# A nanobody against a Paraburkholderia death domain-containing protein

A tryptophan in a loop, with a proline beside it, is the landmark of this site on a death domain-containing protein from Paraburkholderia. The helical surface nearby mixes hydrophobic and acidic side chains. All structures and binding effects described here are model predictions, so experiments might show something different.

Target sequence: MVPYLSERENSIEHVNATCLRLFDRWCETRSVVPLTYLLRAWPMMNGDPETLRRLATALREIRRQHLHDSNDTAFQEICELSDCVEDLLALSSLPTWLTSGW

Starting nanobody: QVQLVETGGGLVQPGGSLRLSCTASGFTFEVKYSHWVRQAPGKGLEWLSGIKISTGKKFYADSVKGRFTISRDNAKNTLYLQMNSLQPDDTAVYFCAKLVRDSYGNFYMYWGQGTQVTVSS

Predicted starting complex, target first:
Amino acid sequence: MVPYLSERENSIEHVNATCLRLFDRWCETRSVVPLTYLLRAWPMMNGDPETLRRLATALREIRRQHLHDSNDTAFQEICELSDCVEDLLALSSLPTWLTSGW
Amino acid sequence: QVQLVETGGGLVQPGGSLRLSCTASGFTFEVKYSHWVRQAPGKGLEWLSGIKISTGKKFYADSVKGRFTISRDNAKNTLYLQMNSLQPDDTAVYFCAKLVRDSYGNFYMYWGQGTQVTVSS
Repeated sequence: MVPYLSERENSIEHVNATCLRLFDRWCETRSVVPLTYLLRAWPMMNGDPETLRRLATALREIRRQHLHDSNDTAFQEICELSDCVEDLLALSSLPTWLTSGW
Repeated sequence: QVQLVETGGGLVQPGGSLRLSCTASGFTFEVKYSHWVRQAPGKGLEWLSGIKISTGKKFYADSVKGRFTISRDNAKNTLYLQMNSLQPDDTAVYFCAKLVRDSYGNFYMYWGQGTQVTVSS
């Protein structure tokens, strides 16, 4: 197993676990809009680029709606999650010849 | 392996009622949530209602609260949506969905094929 693939799998598990925590919170608060965005993109099965792009888009839209709520710990978690998804997407776009020595 | 089948859709007059059913089969994983979601013509998905399985707590979008009731019958592996006071803007395809976690900790969302509800005067 290449270490890159193992770290990638751990990152995907982290993303999915974080999404579950947000899902629980938004069900409790009846936050229809973020729930609807999340349902379009989550859960991720394998983190393929199309699924990652859909999740990145959903998180951007959710983050836009929380722009003025600086006391919302969900906003910080959404931002951190968005960064993690974008990192995964960037790695999945690397050419095969760059990753073949891993 | 897991299948979700919705039934109970149809044509109804404004002010009418329908009960949707979602029967699950092949279920071997831990269900975390069961949901109803709809998609109106030319629109995106809209989350309507859910049950958190571990607590039995029920949740409703404000647009349907008081008119729709989610329930389940565990013996029949069936999820229900009782819809009352239906209006033309409730016209949509209605889906059930289940968030599950397998024995390896992976998450899946299973979706039914949907059932059409048309509210027309």

Residues are numbered sequentially along each chain, not by an antibody scheme. At the start, the binder's CDR3 lies against the target's Leu20, Leu39 and loop residues Trp42, Pro43 and Met45. CDR1 and CDR2 meet the target's helical Phe23, Asp24, Cys27 and Glu28, while framework Trp47 rests on the target's Val32, Leu35 and Leu39.

Each mutant is made from the best design so far, called the template, and is compared with it.

## CDR3 at the tryptophan loop and CDR1 at the helix

What does L99I do in CDR3? Predicted affinity decreases, and the template stays. The binder's Leu99 sits against the target's Trp42 and Pro43, whereas the mutant cannot be placed reliably. Isoleucine is just as large and hydrophobic but branches closer to the backbone, which suggests that shape matters here.

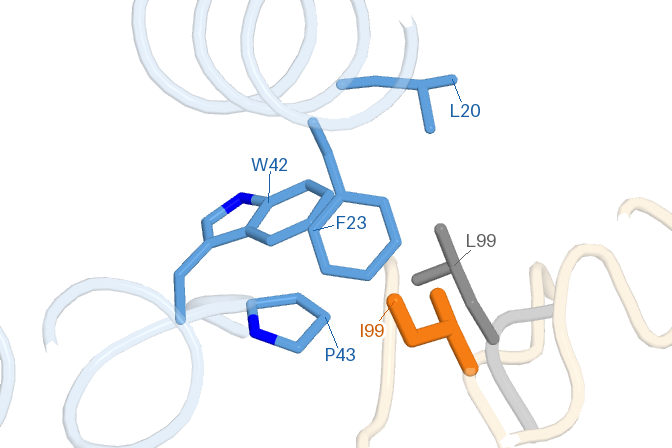
L99I beside target Leu20, Phe23, Trp42 and Pro43, with the old side chain in gray, the new one in orange and target residues in blue. Each close-up shows one of several predicted models, with close polar atoms joined by dashes; a bond that most other predictions lack is treated as absent in the text.

How does M109V, also in CDR3, fare? This mutant is a poorer predicted binder and is dropped. The binder's Met109 reaches the target's Leu39 and Pro43, and no dependable bound structure emerges with valine. A stiff, branched side chain may fit this spot less easily than flexible methionine.

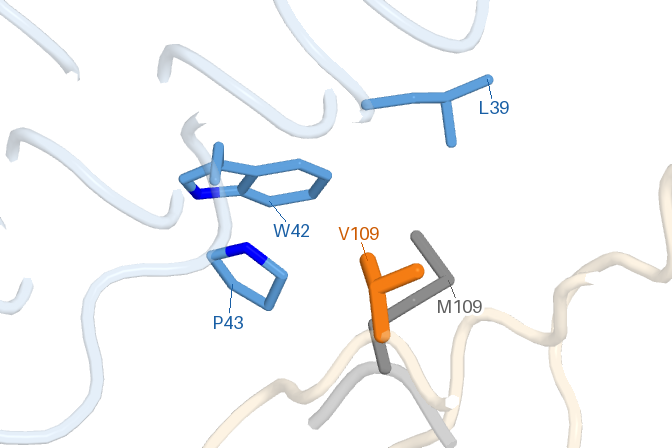
M109V with target Leu39, Trp42 and Pro43.

What happens with Y33G in CDR1? The swap is predicted to be very damaging, so tyrosine stays. The binder's Tyr33 lies against the target's Phe23 and Cys27 and hydrogen-bonds to Asp24. The mutant's position is uncertain, but glycine can supply neither the ring nor the hydroxyl, and it may also loosen the backbone.

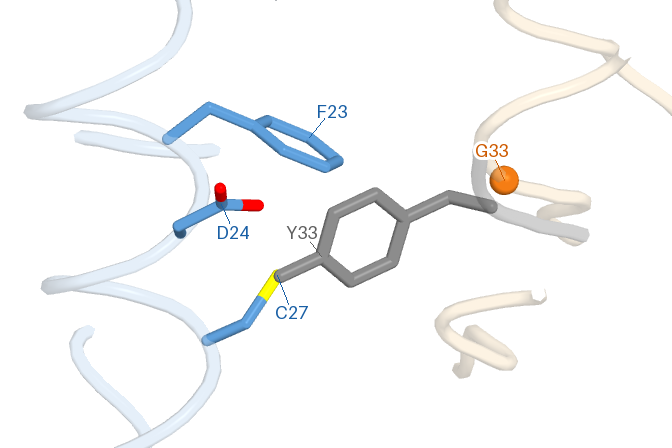
Y33G with target Phe23, Asp24 and Cys27.

How does Y33F+L99N+Y108V, spanning CDR1 and CDR3, compare? Its predicted affinity is far lower, and none of the swaps is kept. The binder loses the hydroxyl that bonds to target Asp24, gains a polar amide where leucine meets Trp42 and Pro43, and gives up the ring that covers Met45. Any of these could hurt, and the mutant has no trustworthy structure to help separate them.

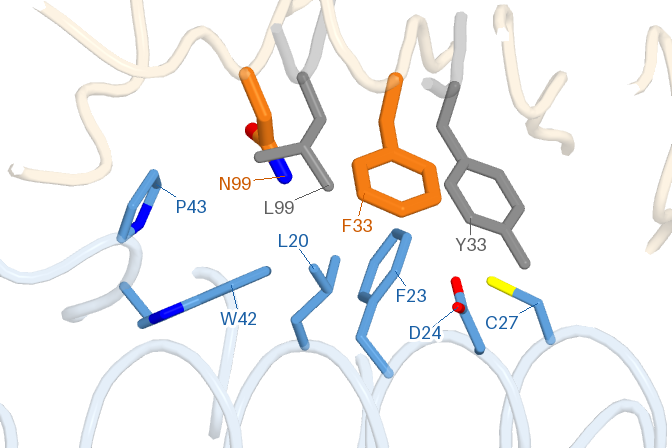
Y33F+L99N with target Leu20, Phe23, Asp24, Cys27, Trp42 and Pro43.

What about a small polar residue in CDR3, with M109S? It is predicted to be tolerated, with no clear gain, so the template keeps methionine. The binder's Ser109 still touches target Pro43 but loses Leu39, a contact that therefore seems dispensable. Since serine is smaller than valine, valine's poorer result probably reflects its shape more than its length.

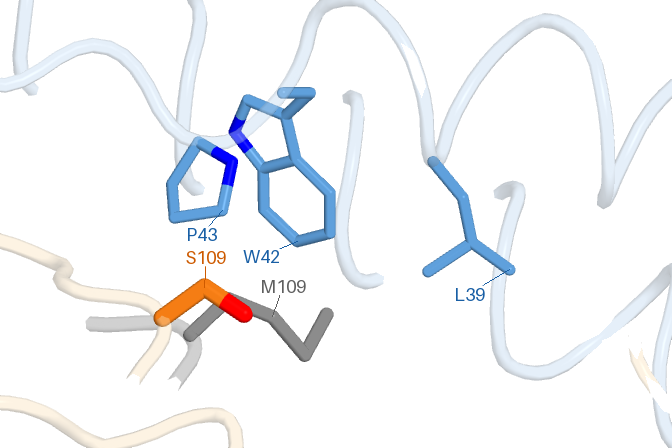
M109S with target Leu39, Trp42 and Pro43.

## The Leu20–Pro43 patch and the CDR2 contact

What follows from F107L in CDR3? Predicted affinity increases, and this mutant becomes the template. The binder's Leu107 lies against the target's Leu20 and Pro43 just as phenylalanine does, so the contacts alone do not explain the gain. A smaller, more flexible hydrophobic group may settle between them more comfortably.

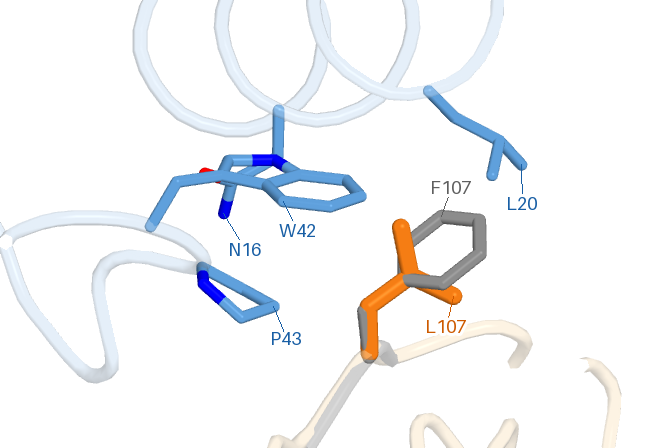
F107L with target Asn16, Leu20, Trp42 and Pro43.

Where does Y33N+L107F+Y108F stand? It greatly underperforms in silico and is set aside, with no clear binding arrangement. Asparagine replaces the binder ring that covers target Phe23, Asp24 and Cys27, position 107 returns to the less favored phenylalanine, and the ring beside target Met45 loses its hydroxyl. The glycine result makes position 33 a plausible contributor, though this mutant does not isolate it.

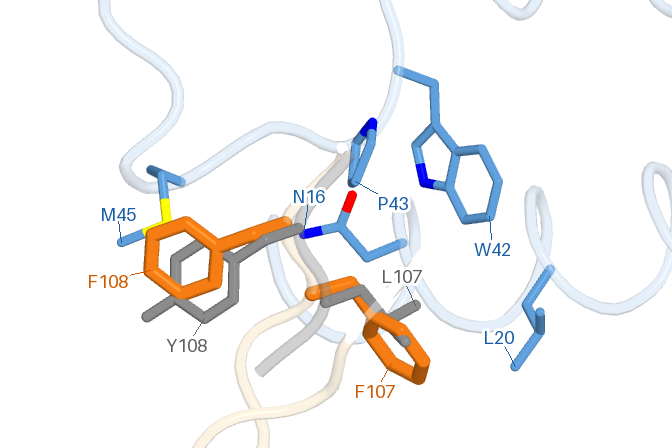
L107F+Y108F with target Asn16, Leu20, Trp42, Pro43 and Met45.

What does adding a hydroxyl to CDR2 with F59Y do? Predicted affinity is about the same, and the template retains Phe59. Both rings rest on the target's Cys27 and Glu28, and tyrosine adds a hydrogen bond to Glu28. That bond may only repay the cost of taking both polar groups away from water.

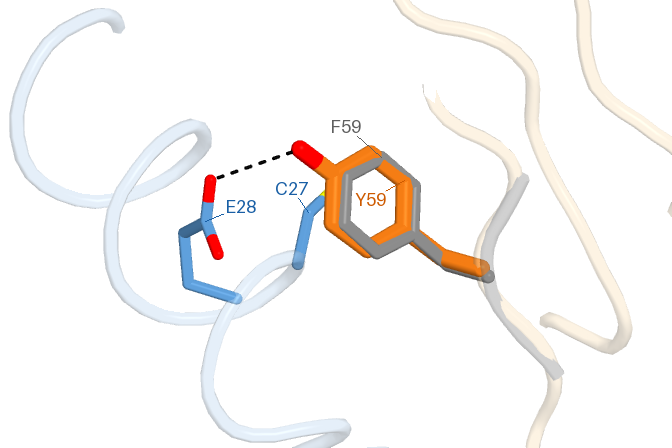
F59Y with target Cys27 and Glu28.

How does CDR3 respond to L107S? The mutant is a poorer predicted binder, so leucine remains. The binder's Leu107 spans the target's Leu20 and Pro43, but the serine mutant's contacts cannot be assigned with confidence. A short polar side chain would probably cover less of this nonpolar patch.

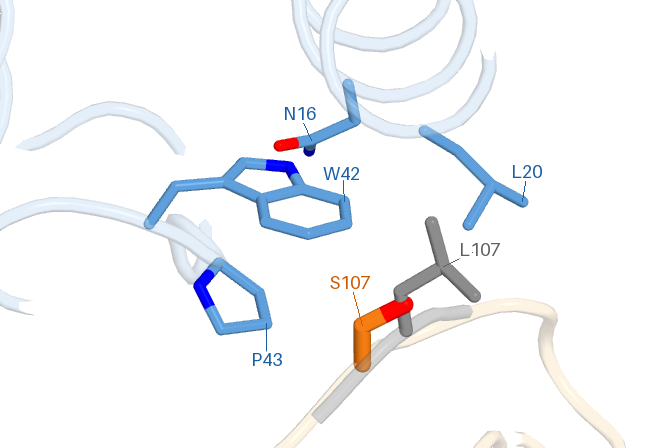
L107S with target Asn16, Leu20, Trp42 and Pro43.

And L107N, which is closer to leucine in size? Predicted affinity decreases sharply, and the template is unchanged. No reliable complex shows what replaces leucine's contacts with target Leu20 and Pro43. Size alone appears insufficient, and burying an amide without hydrogen-bond partners may cost more than leaving a gap with serine.

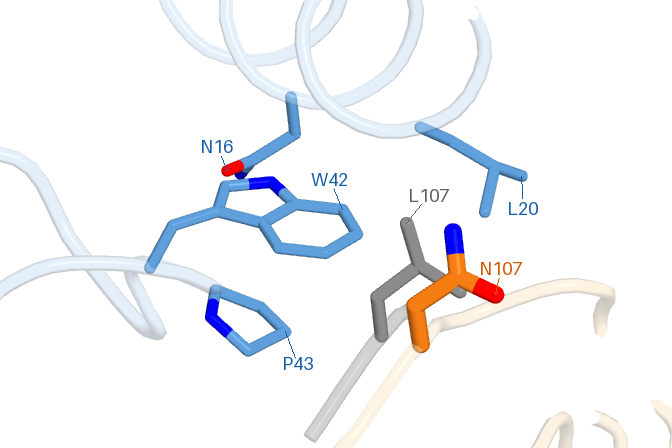
L107N with target Asn16, Leu20, Trp42 and Pro43.

What comes of F59V+L107N+Y108R, across CDR2 and CDR3? The combination is predicted to be very damaging and is discarded. It removes the binder's rings from target Cys27, Glu28 and Met45 and its leucine from Leu20 and Pro43, leaving the bound arrangement unresolved. L107N causes a large loss alone, so the result says little about the other swaps.

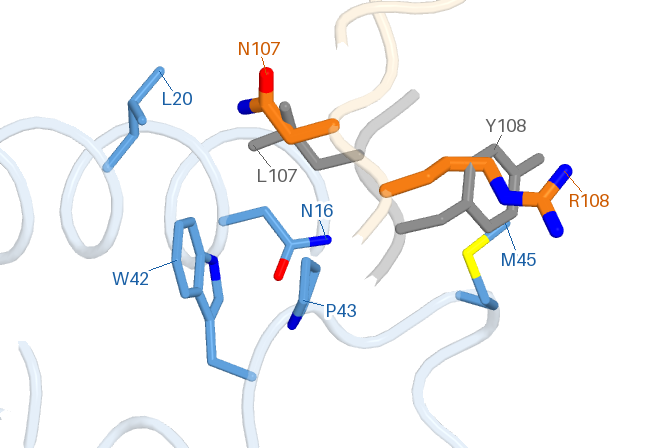
L107N+Y108R with target Asn16, Leu20, Trp42, Pro43 and Met45.

## From Glu13 across to the tryptophan loop

How does F59M+L99W+N106R, in the same two binder loops, perform? It is a much poorer predicted binder and is not carried forward. In the template, Phe59 meets target Cys27 and Glu28, Leu99 meets Trp42 and Pro43, and Asn106 only grazes Glu13. A bulky tryptophan at position 99 could crowd the target's loop, but with several swaps and no convincing placement, this remains a guess.

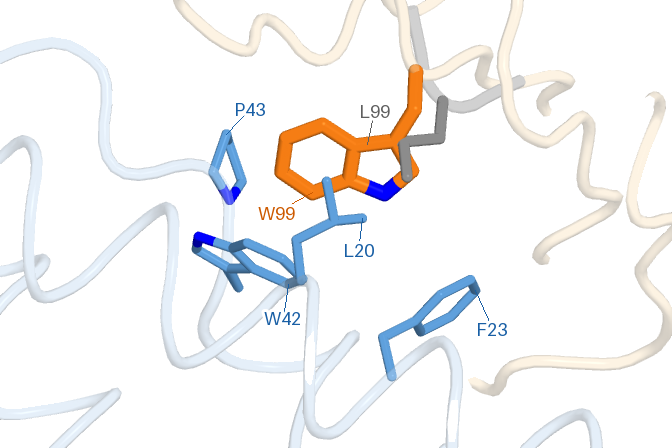
L99W with target Leu20, Phe23, Trp42 and Pro43.

What does N106R do on its own? It outperforms the template in silico and takes its place. Where the binder's Asn106 hardly reaches the target's Glu13, the longer arginine lies against it. Opposite charges may help, although no salt bridge is seen. The previous mutant's loss therefore probably involves F59M, L99W or both.

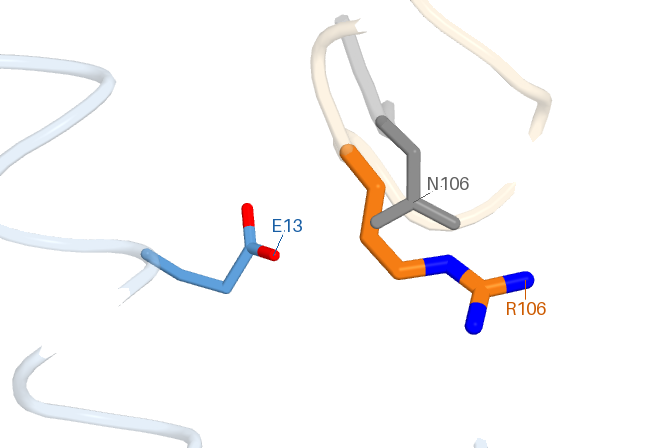
N106R with target Glu13.

What is the effect of K32L+Y104S+M109Q, in CDR1 and CDR3? Predicted affinity is higher, and all three swaps enter the template. The binder's Leu32 settles against target Leu20, which lysine only brushes, making a natural hydrophobic pair. Binder Ser104 loses tyrosine's faint contact with target Met1.

Binder Gln109 merely skims target Leu39, Trp42 and Pro43, whereas methionine in the preceding template presses on the latter two. Meanwhile, binder Leu107 gains contact with Trp42. The new leucine contacts could explain the improvement, but no single swap can be credited.

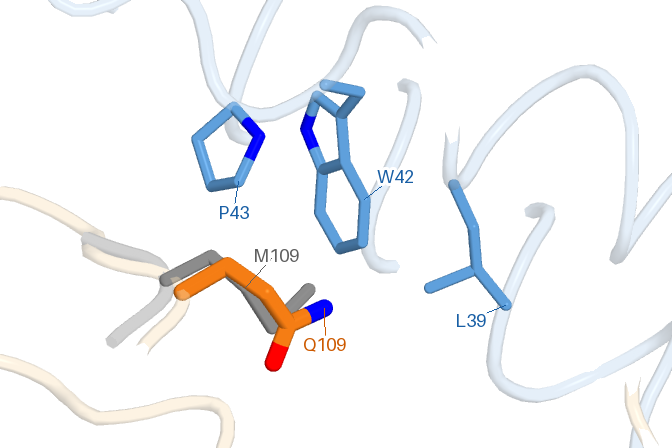
M109Q with target Leu39, Trp42 and Pro43.

How does V31D+Y108R+Q109L, again in CDR1 and CDR3, turn out? It is predicted to be tolerated without a clear benefit, so the template stands. Binder position 31 makes no lasting target contact with either residue, Arg108 lies on target Met45 as tyrosine does, and Leu109 makes firmer contact with target Leu39 and Pro43. Elsewhere, binder Arg106 regains close contact with target Glu13, while binder Leu32 loses Leu20. These gains and losses may cancel.

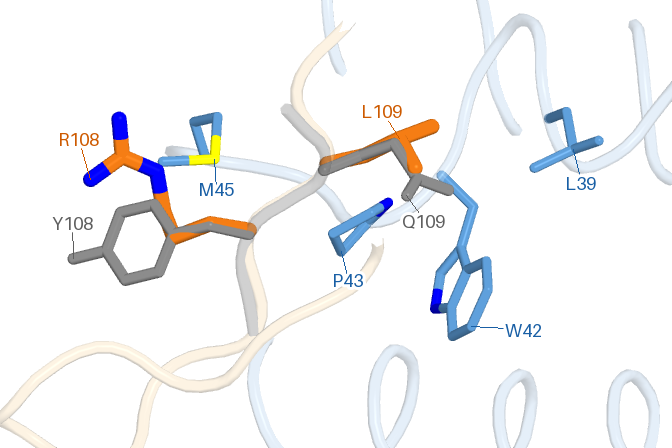
Y108R+Q109L with target Leu39, Trp42, Pro43 and Met45.

What does L99I do in this altered CDR3? Predicted affinity is again lower, and leucine stays. The binder's Ile99 keeps target Trp42 but trades Pro43 for Phe23, while binder Gln109 gains a hydrogen bond to the Trp42 backbone. The new contacts apparently do not make up for leucine's fit against the loop.

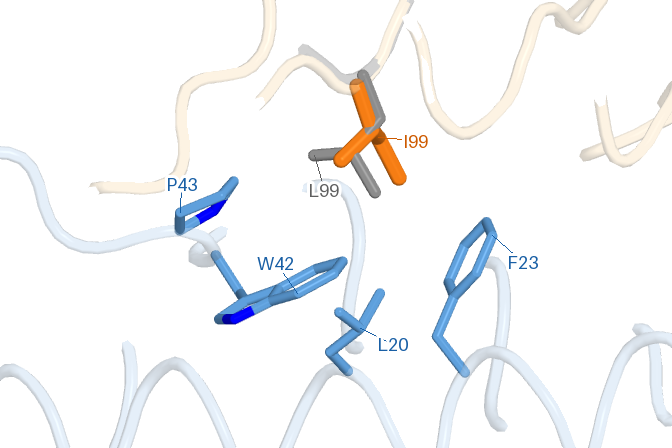
L99I with target Leu20, Phe23, Trp42 and Pro43.

## The whole interface

The best design of the series carries K32L+Y104S+N106R+F107L+M109Q. It is a far better predicted binder than the starting nanobody, and its interface is modelled with moderate confidence.

Final nanobody: QVQLVETGGGLVQPGGSLRLSCTASGFTFEVLYSHWVRQAPGKGLEWLSGIKISTGKKFYADSVKGRFTISRDNAKNTLYLQMNSLQPDDTAVYFCAKLVRDSSGRLYQYWGQGTQVTVSS

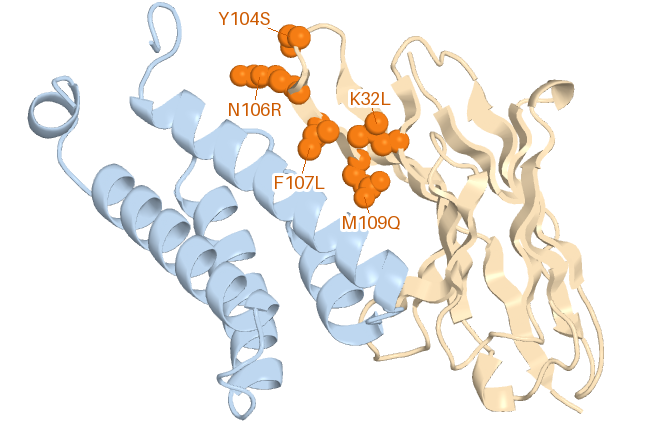
The final complex, with the target in pale blue, the binder in pale orange and side chains that differ from the start as orange spheres.

The predictions favor closely fitting hydrophobic side chains around the target's Leu20, Trp42 and Pro43. Leucine is the best residue tried at binder positions 99 and 107, and Leu32 extends that coverage, though its own contribution is untested. On the helix, they favor binder Tyr33, with its ring against target Phe23 and Cys27 and a hydrogen bond to Asp24. Either phenylalanine or tyrosine suits binder position 59.

Around this core, the predictions favor arginine over asparagine at binder position 106, near target Glu13, although that contact varies between designs. Binder Lys52, Lys57 and Asp62 form modelled salt bridges with target Asp24, Glu28 and Arg30, respectively, and binder His35, Trp47 and Trp111 gather around target Leu39, but no swap tests these residues. Binder position 109 is fairly permissive, and position 108 can cover target Met45 with tyrosine or, in one combination, arginine.

The changes to avoid in the binder, according to the predictions, are removing the side chain at 33, placing a polar residue at 107, and introducing a branch next to the backbone at 99 or 109. An added hydrogen bond is not, by itself, a reason to expect higher affinity.